The target is a stress-response A/B barrel domain-containing protein from Eubacteriales.

Target sequence: MVKHIVFWNVRNDDQKKHNMEEMKKRLTALVGKVDGLISAEVGFNFNEKGYDLALYSIFKDKASLDGYQVHPDHLKVKEFVHSVITDRAVVDFEF

Starting nanobody binder, numbered sequentially rather than by an antibody scheme: ELQLVESGGGLVQAGGSLTVSCAASGFLSDNSYMGWSRQAPGKERELVAAIKRSGVTGYADTVKGRFTISRDNAKNTLYLQMNSLKPEDTAMYYCAAIVSIRHGGTELDYFYWGQGTQVTVSG

Predicted complex (target, then binder):
Amino acid sequence: MVKHIVFWNVRNDDQKKHNMEEMKKRLTALVGKVDGLISAEVGFNFNEKGYDLALYSIFKDKASLDGYQVHPDHLKVKEFVHSVITDRAVVDFEF
Amino acid sequence: ELQLVESGGGLVQAGGSLTVSCAASGFLSDNSYMGWSRQAPGKERELVAAIKRSGVTGYADTVKGRFTISRDNAKNTLYLQMNSLKPEDTAMYYCAAIVSIRHGGTELDYFYWGQGTQVTVSG
């Protein structure tokens, strides 16, 4: 199985809270739409320092993660995410 | 500067086939994605197909089994073969590129669009 973990910062404007909530809504909604995406959790950092939020997701295998990257539903979500973020870090690993 | 130029649109009868193509000029990173979106009058833009440089593909449910995306990496050209066309496929078809650019240790994805090519399917 594969873990896909992503940290983001969202731009600091008056829409920051709204954009973070919308990211969570759209990212978690992909479960059941994308083959091999087993789970997706989004958490907001309660600390003042560090990244603003994180995705913790689990895929069946590397091929499922590759399919996710080109899936139109995910790409629509990615378009929104990248319109509101300022920083991104990612780690993918097998377990 | 990345530029995307679509071609091959036109009028086709329902049940027919058409191939649209997109010539990309400029830089595309190794981890870039290319795809096709479409927009019909009065409707939202819909991403219908995408492809990695590796050849891994994804399709919207509305076109799965009828449309085939492909790319020629040597020519930087993207294709969409559309079969079993329906009147509902009538739209402006846009070539898209998703390019990852590194900024100070982080990678951000940028979306680029072409001018579009019209596909009209008559019933």
């Amino acid at each position: 199985m594969v873990k896909h973990i992503v940290f983001w910062n969202v731009r600091n404007d008056d829409q920051k809270k709204h954009n973070m909530e919308e990211m969570k809504k759209r990212l978690t909604a992909l479960v059941g739409k994308v083959d091999g995406l087993i789970s997706a959790e989004v958490g907001f950092n309660f600390n003042e320092k560090g990244y603003d939020l994180a995705l913790y997701s689990i895929f069946k295998d590397k091929a499922s993660l590759d399919g996710y990257q080109v899936h139109p539903d995910h790409l629509k979500v990615k378009e929104f995410v990248h319109s509101v973020i300022t920083d991104r870090a990612v780690v993918d690993f097998e377990f | 500067e990345l530029q995307l130029v679509e071609s091959g649109g036109g009028l086709v009868q329902a049940g027919g086939s058409l191939t649209v193509s997109c010539a990309a000029s400029g830089f595309l990173s190794d981890n870039s994605y290319m795809g096709w979106s479409r927009q019909a009058p009065g409707k939202e833009r819909e991403l219908v197909a995408a492809i990695k440089r590796s050849g891994v593909t994804g399709y919207a449910d509305t076109v799965k089994g009828r449309f085939t995306i492909s790319r020629d990496n040597a020519k930087n050209t993207l294709y969409l073969q559309m079969n079993s066309l329906k009147p509902e496929d009538t739209a402006m078809y846009y070539c898209a590129a998703i390019v990852s650019i590194r900024h100070g240790g982080t990678e951000l994805d940028y979306f680029y669009w072409g001018q579009g090519t019209q596909v009209t399917v008559s019933g």

All structures and outcomes described here are computed predictions, and none has been checked by experiment.

What does Y33E/K52I/L108V/F111L do to the starting binder?

Predicted affinity decreases sharply. In the starting binder, Tyr33 in CDR1 and Lys52 in CDR2 rest against the target's helical Gln69 and Val70, and Lys52 forms a salt bridge with target Asp66. In CDR3, Leu108 meets target Ile85, while Phe111 lies against target Lys78 and Glu79. Isoleucine cannot keep the salt bridge, but the variant has no reliable modelled position, so the cause is uncertain.

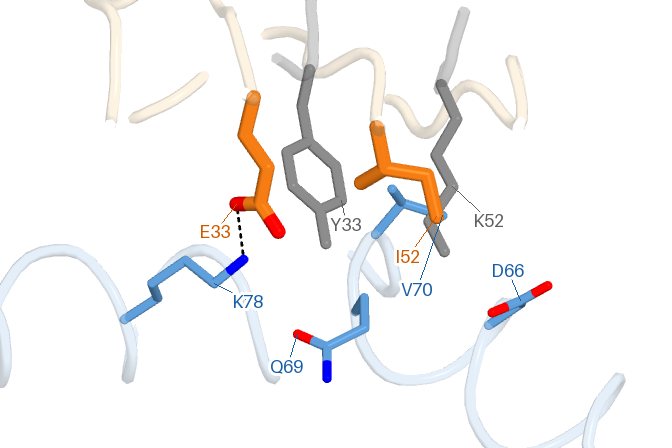
K52I and Y33E near target Asp66, Gln69 and Val70, with old side chains gray, new ones orange and target residues blue. These views use one predicted model apiece and draw its polar contacts as dashes; a bond that most other predictions lack is treated as absent in the text.

How does Y33Q/V56S/E107D/L108H compare with the start?

There is a large decrease in predicted affinity, and the binder cannot be placed with confidence. Its Val56 originally sits against target Asp66, and its Glu107 only grazes target Arg88. Polar replacements for binder Tyr33, Val56 and Leu108 may give up useful packing surface.

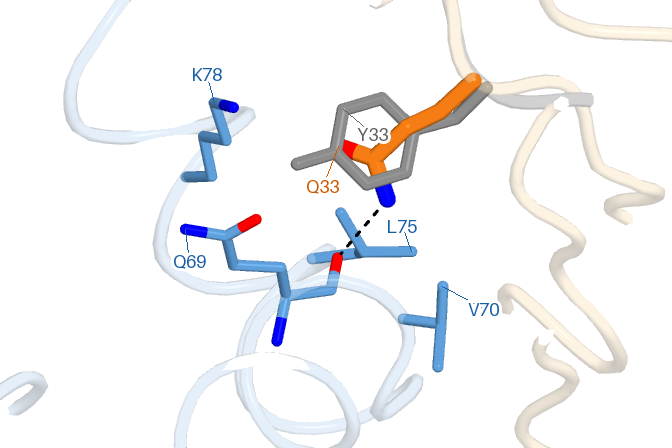
Y33Q beside target Gln69, Val70, Leu75 and Lys78.

What happens with Y33Q/V56K/F111L?

Predicted affinity again falls far below that of the start. A lysine at binder position 56 could in principle pair with target Asp66, but no dependable structure supports this. The variant also removes aromatic rings that lay against target Val70 and Lys78.

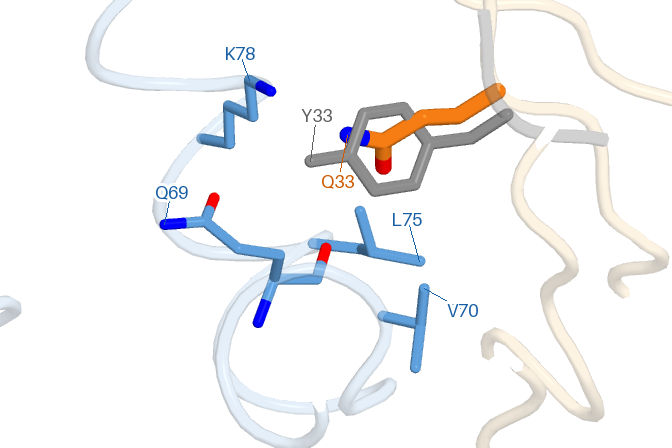
The Y33Q swap with target Gln69, Val70, Leu75 and Lys78.

How does the binder respond to Y33F/I51V/D109S/F111L?

Its predicted affinity decreases steeply, and its placement becomes uncertain. Binder Ile51 only brushes target Val70, whereas Asp109 in CDR3 forms a salt bridge with target Lys78 and a backbone hydrogen bond to target His82. Serine lacks the charge for that bridge, which is one plausible cost among these swaps.

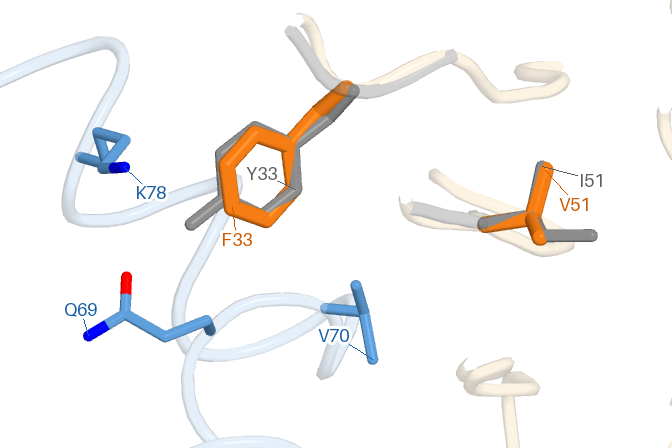
Y33F and I51V, laid onto the earlier design's pose, near target Gln69, Val70 and Lys78.

What is the effect of Y33P/L108F/F111L?

The result is much lower predicted affinity, with no trustworthy model of the complex. Proline restricts the CDR1 backbone, and exchanging leucine and phenylalanine in CDR3 reshapes the surfaces that met target Ile85, Lys78 and Glu79. Any of these changes could spoil the fit, even though both CDR3 positions stay hydrophobic.

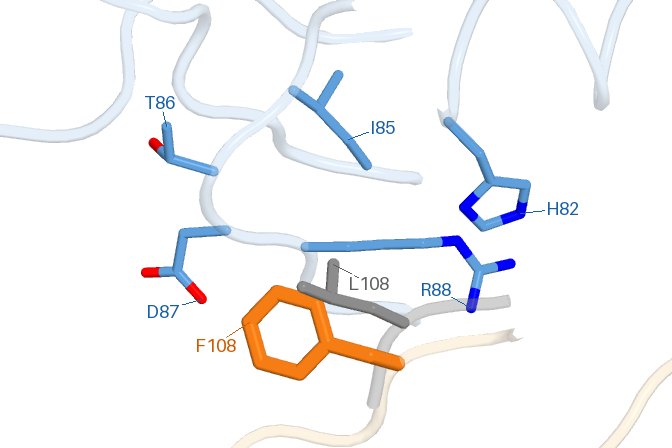
L108F beside target His82 and Ile85 through Arg88.

Which way does K52Y/T57Y/D109L move predicted affinity?

It decreases greatly, so the start remains the best design so far. The swaps remove the charges that paired with target Asp66 and Lys78, and add bulk at binder position 57, which had only skimmed target Val70. Without a reliable structure, their effects cannot be separated.

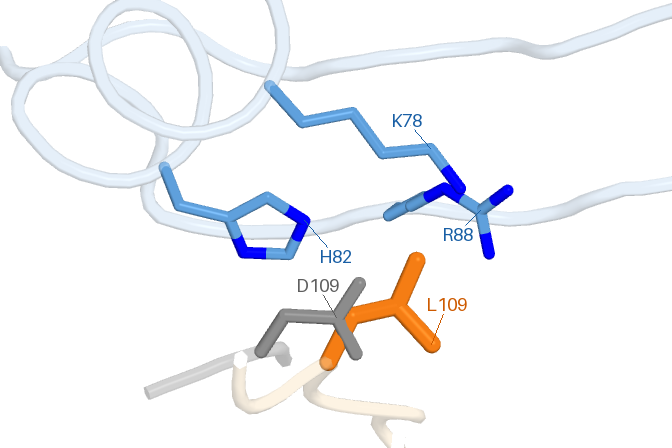
D109L with target Lys78, His82 and Arg88.

How does G58A/D109W/F111Y fare?

Predicted affinity drops a long way, and no convincing binding arrangement emerges. Binder Gly58 in CDR2 lies just within reach of target Val70 and Pro72, where room for a side chain may be limited. In CDR3, tryptophan replaces the acidic partner of target Lys78 with a bulky neutral ring, while tyrosine adds a hydroxyl nearby.

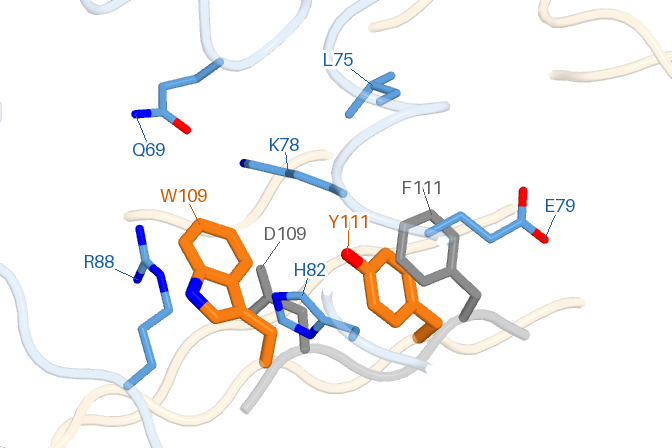
D109W and F111Y near target Leu75, Lys78, Glu79 and His82.

What follows from Y33I/R53Y/E107S?

Predicted affinity increases greatly, and this variant becomes the best design so far. Binder Ile33 only grazes target Gln69 and Val70, where tyrosine had packed. Binder position 53 in CDR2 has no lasting target contact before or after, and Ser107, like the glutamate it replaces, hardly reaches target Arg88. The contacts do not explain the gain, and no single swap can take the credit. All three are carried forward.

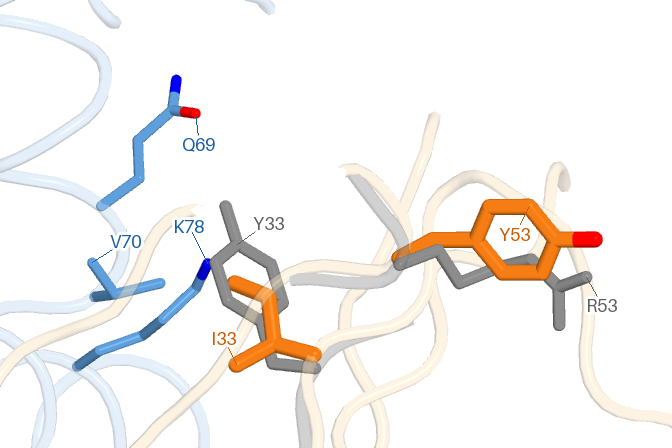
Y33I and R53Y with target Gln69, Val70 and Lys78.

What does S29D/K52A/H103N/G105I do on this new background?

Predicted affinity increases, and these swaps join the best design so far. Binder Ala52 gives up lysine's salt bridge to target Asp66 and hydrogen bond to target Gln69, keeping only a light touch on Val70. Binder positions 29 in CDR1 and 103 in CDR3 still make no steady contact, and Ile105 just reaches target Ala89.

Elsewhere, binder Ile33 now packs against target Gln69, and binder Ser107 gains a backbone-to-backbone hydrogen bond with target Arg88. Binder Thr106 trades its hydrogen bond to that arginine's backbone for packing, while binder Asp109 loses packing against target Lys78 but keeps the salt bridge. A better fit of CDR3 along the target strand may outweigh the losses, though the responsible swap is unknown.

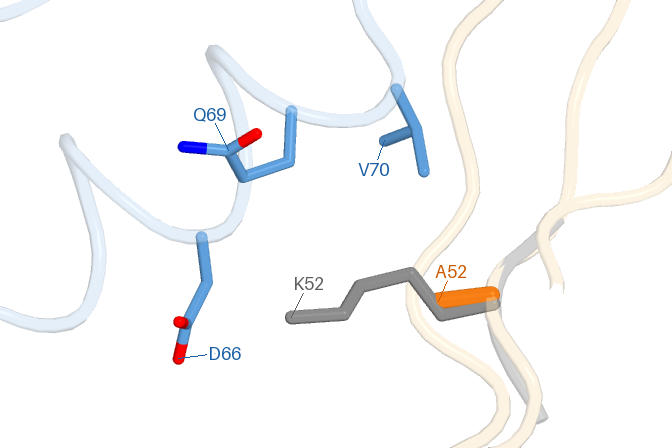
K52A beside target Asp66, Gln69 and Val70.

How does G58P/S107Y/L108F compare with the best design so far?

Predicted affinity decreases markedly, leaving no credible placement. Before the swaps, binder Ser107 hydrogen-bonds to target Arg88, and binder Leu108 lies across target Ile85, Thr86 and Asp87. Adjacent aromatic rings may crowd this close approach to the strand, and proline may distort CDR2.

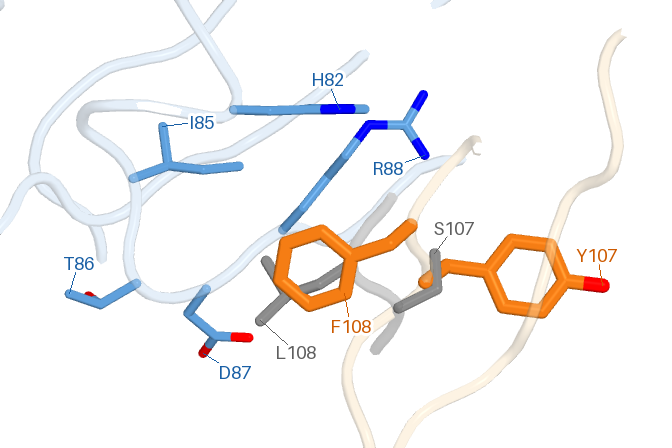
L108F and S107Y near target His82 and Ile85 through Arg88.

What comes of G58L/S107D/D109N/F111H?

A large decrease in predicted affinity follows, and the complex is too uncertain to read. Asparagine at binder position 109 has roughly aspartate's shape but cannot form its salt bridge with target Lys78. Histidine offers that lysine a smaller, more polar ring than binder Phe111 did. Either could matter, as could the swaps at 58 and 107.

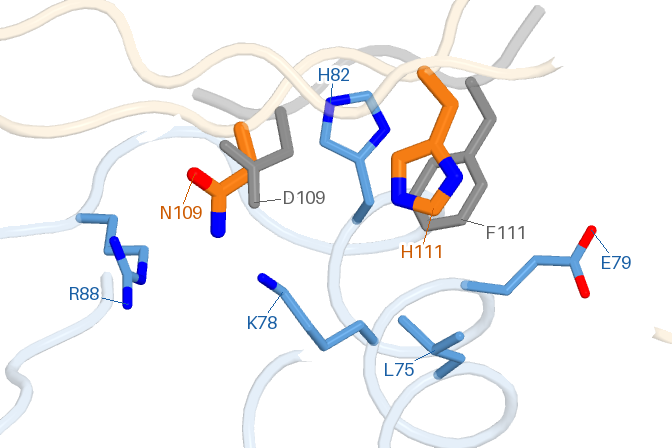
D109N and F111H with target Lys78, Glu79 and His82.

Where does I33Y/A52R/I101Y leave predicted affinity?

It decreases sharply. The restored binder Tyr33 hydrogen-bonds to target Gln69 and packs against it and Val70. Binder Arg52 contacts both of those residues and forms a salt bridge with target Asp66, while Tyr101 in CDR3 makes no steady contact. These added interactions do not account for the loss. Large polar side chains here might cost more in displaced water and lost freedom than their bonds repay.

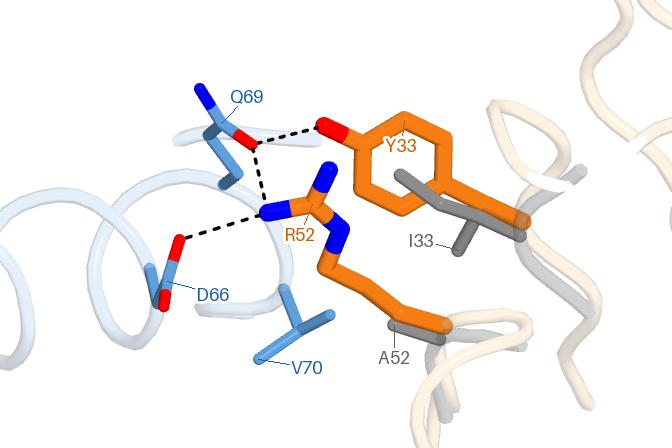
I33Y and A52R beside target Asp66, Gln69 and Val70.

What does the variant N31D/T57A/G58N/T106S do?

It lowers predicted affinity substantially. Binder Ser106 keeps the hydrogen bond to target Asp87 but loses threonine's packing against Asp87 and Arg88, suggesting that the methyl group is useful. Binder Asn58 gains a hydrogen bond to the backbone of target Gly67 and rests against target Val70, His71 and Pro72, although replacing glycine may strain the binder. Binder Asp31 has no lasting contact, and Ala57 stays at the margin.

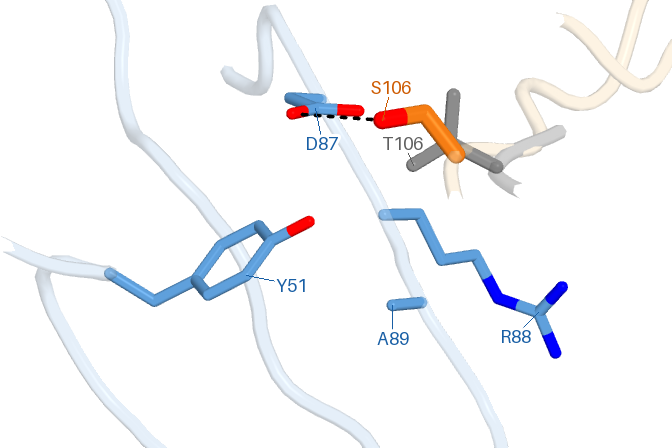
T106S with target Tyr51, Asp87, Arg88 and Ala89.

How does I51L/L108R/D109N/F111T turn out?

Predicted affinity falls steeply, with no dependable binding position. Arginine puts a positive charge where binder Leu108 met target Ile85, asparagine removes the charge facing target Lys78, and threonine replaces the broad ring of binder Phe111. Together they plausibly undo much of the CDR3 interface.

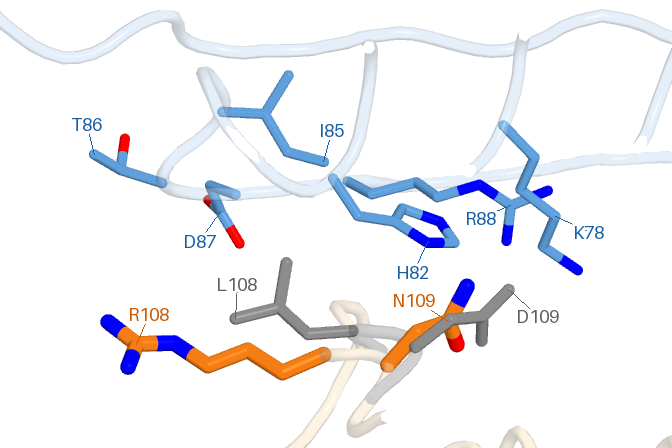
L108R and D109N near target Lys78, His82 and Ile85 through Arg88.

What changes with I51F/T106N/L108I?

Predicted affinity decreases. Binder Asn106 loses threonine's hydrogen bond to target Asp87, binder Ile108 only skims the target, and binder Ser107 loses a hydrogen bond to target Arg88. Binder Phe51 remains at the fringe of target Val70. Isoleucine branches closer to the backbone than leucine does, so shape may matter along this strand as well as hydrophobicity.

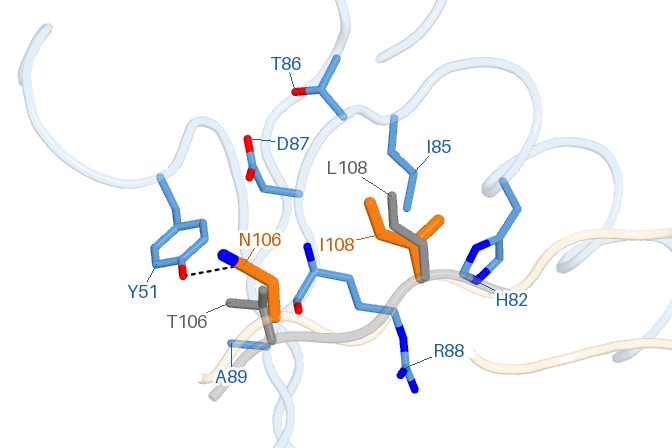
L108I and T106N with target Tyr51, His82 and Ile85 through Ala89.

What is the outcome of T57A/G58N/L108I?

The decrease in predicted affinity is large. Binder Asn58 again hydrogen-bonds to the backbone of target Gly67, and binder Ala57 hardly touches the target. Binder Ile108 packs against target Asp87 but no longer against Ile85 or Thr86, and binder Ser107 again loses a hydrogen bond to target Arg88. That loss appears in both L108I variants, suggesting that this swap disturbs its neighbour.

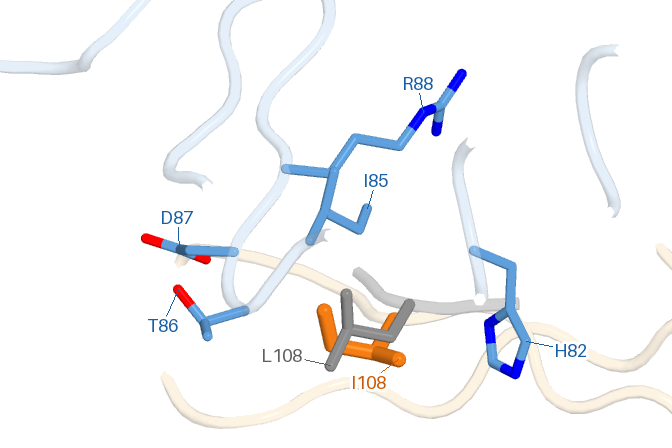
L108I beside target His82 and Ile85 through Arg88.

How does A50D/I51L/S107G affect the design?

Predicted affinity decreases strongly, and the binder's position is unresolved. Ala50 in CDR2 had rested against target Val70, a nonpolar surface that would poorly compensate a buried aspartate. Glycine at binder position 107 can still make backbone hydrogen bonds, but it lacks serine's hydroxyl and may loosen CDR3 beside target Arg88.

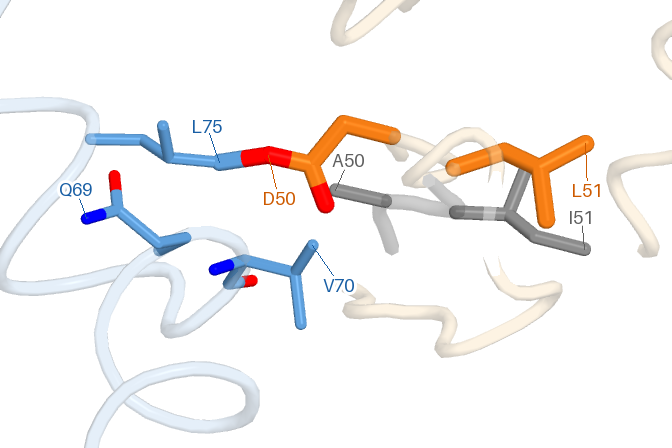
A50D and I51L near target Gln69, Val70 and Leu75.

What results from T57V/L108V/F111I?

Predicted affinity is far lower. The shorter binder Val108 merely brushes target Thr86, and binder Ile111 meets target His82 instead of Lys78 and Glu79. Binder Val57 remains peripheral. Binder Arg45 gains a salt bridge with target Glu79 and binder Ile98 packs against target Lys78, but these apparently cannot replace the lost leucine and phenylalanine contacts.

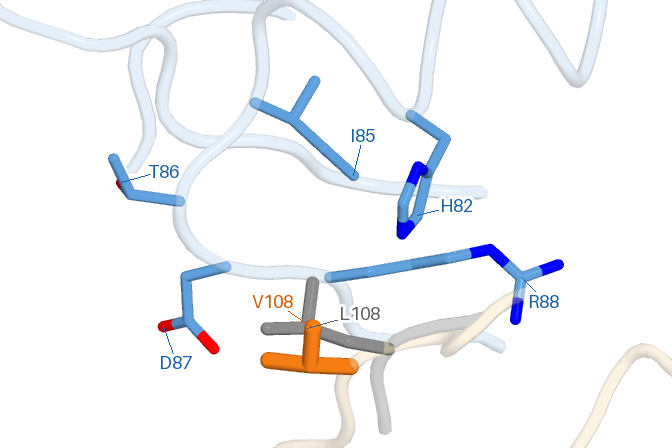
L108V with target His82 and Ile85 through Arg88.

How does the design respond to A50F/G58P/T106V/L108P?

Its predicted affinity decreases greatly, and no reliable complex is found. Valine resembles binder Thr106 in shape but has no hydroxyl to offer target Asp87. Phenylalanine may be too large for the space beside target Val70, and the prolines may bend CDR2 and CDR3 out of position.

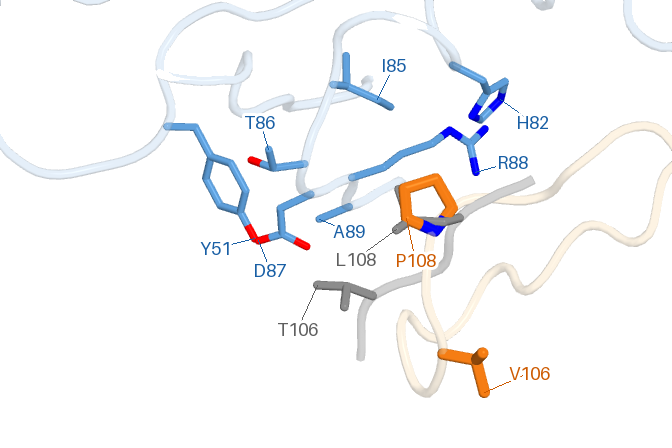
L108P and T106V near target Tyr51, His82 and Ile85 through Ala89.

The best design overall combines Y33I/R53Y/E107S with S29D/K52A/H103N/G105I. Its predicted affinity is far higher than that of the start, and its interface is modelled with moderate confidence.

Final binder sequence: ELQLVESGGGLVQAGGSLTVSCAASGFLDDNSIMGWSRQAPGKERELVAAIAYSGVTGYADTVKGRFTISRDNAKNTLYLQMNSLKPEDTAMYYCAAIVSIRNGITSLDYFYWGQGTQVTVSG

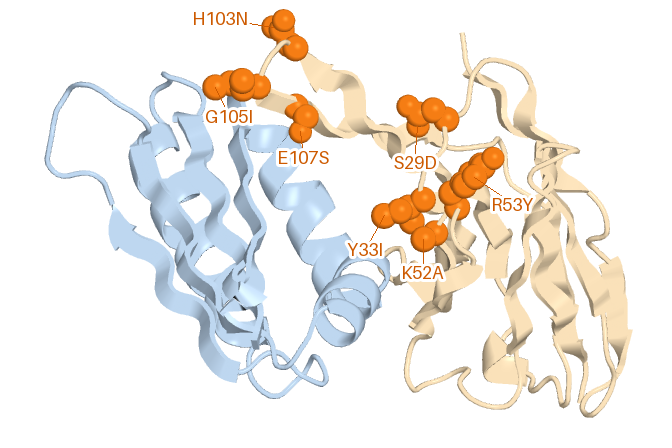
The whole final complex, with the target pale blue, the binder pale orange and side chains that differ from the start shown as orange spheres.

The predictions favor a binder whose CDR3 spans the target's strand at Thr86 to Arg88 and its helix at Lys78 to His82. Along the strand, binder Thr106 supplies packing and a hydrogen bond to target Asp87, a small Ser107 pairs with target Arg88, and Leu108 covers target Ile85 to Asp87. At the helix, the preferred binder residues are an acidic Asp109 opposite target Lys78 and a nonpolar aromatic Phe111 against target Lys78 and Glu79.

Around target Gln69 and Val70, the predictions favor modest nonpolar binder residues, namely Ile33, Ala50 and Ala52, with glycine kept at 58. In the binder's framework, Glu44 forms a salt bridge with target Lys76 and Leu47 packs against target Pro72 and Leu75, though neither position is varied.

Every variant that replaces binder Ala50, Gly58, Thr106, Leu108, Asp109 or Phe111 has lower predicted affinity, even when the replacement is chemically similar. Because swaps always come in groups, these preferences are inferences. The predictions argue against disturbing those positions, and against adding bulk near target Val70 simply to gain contacts.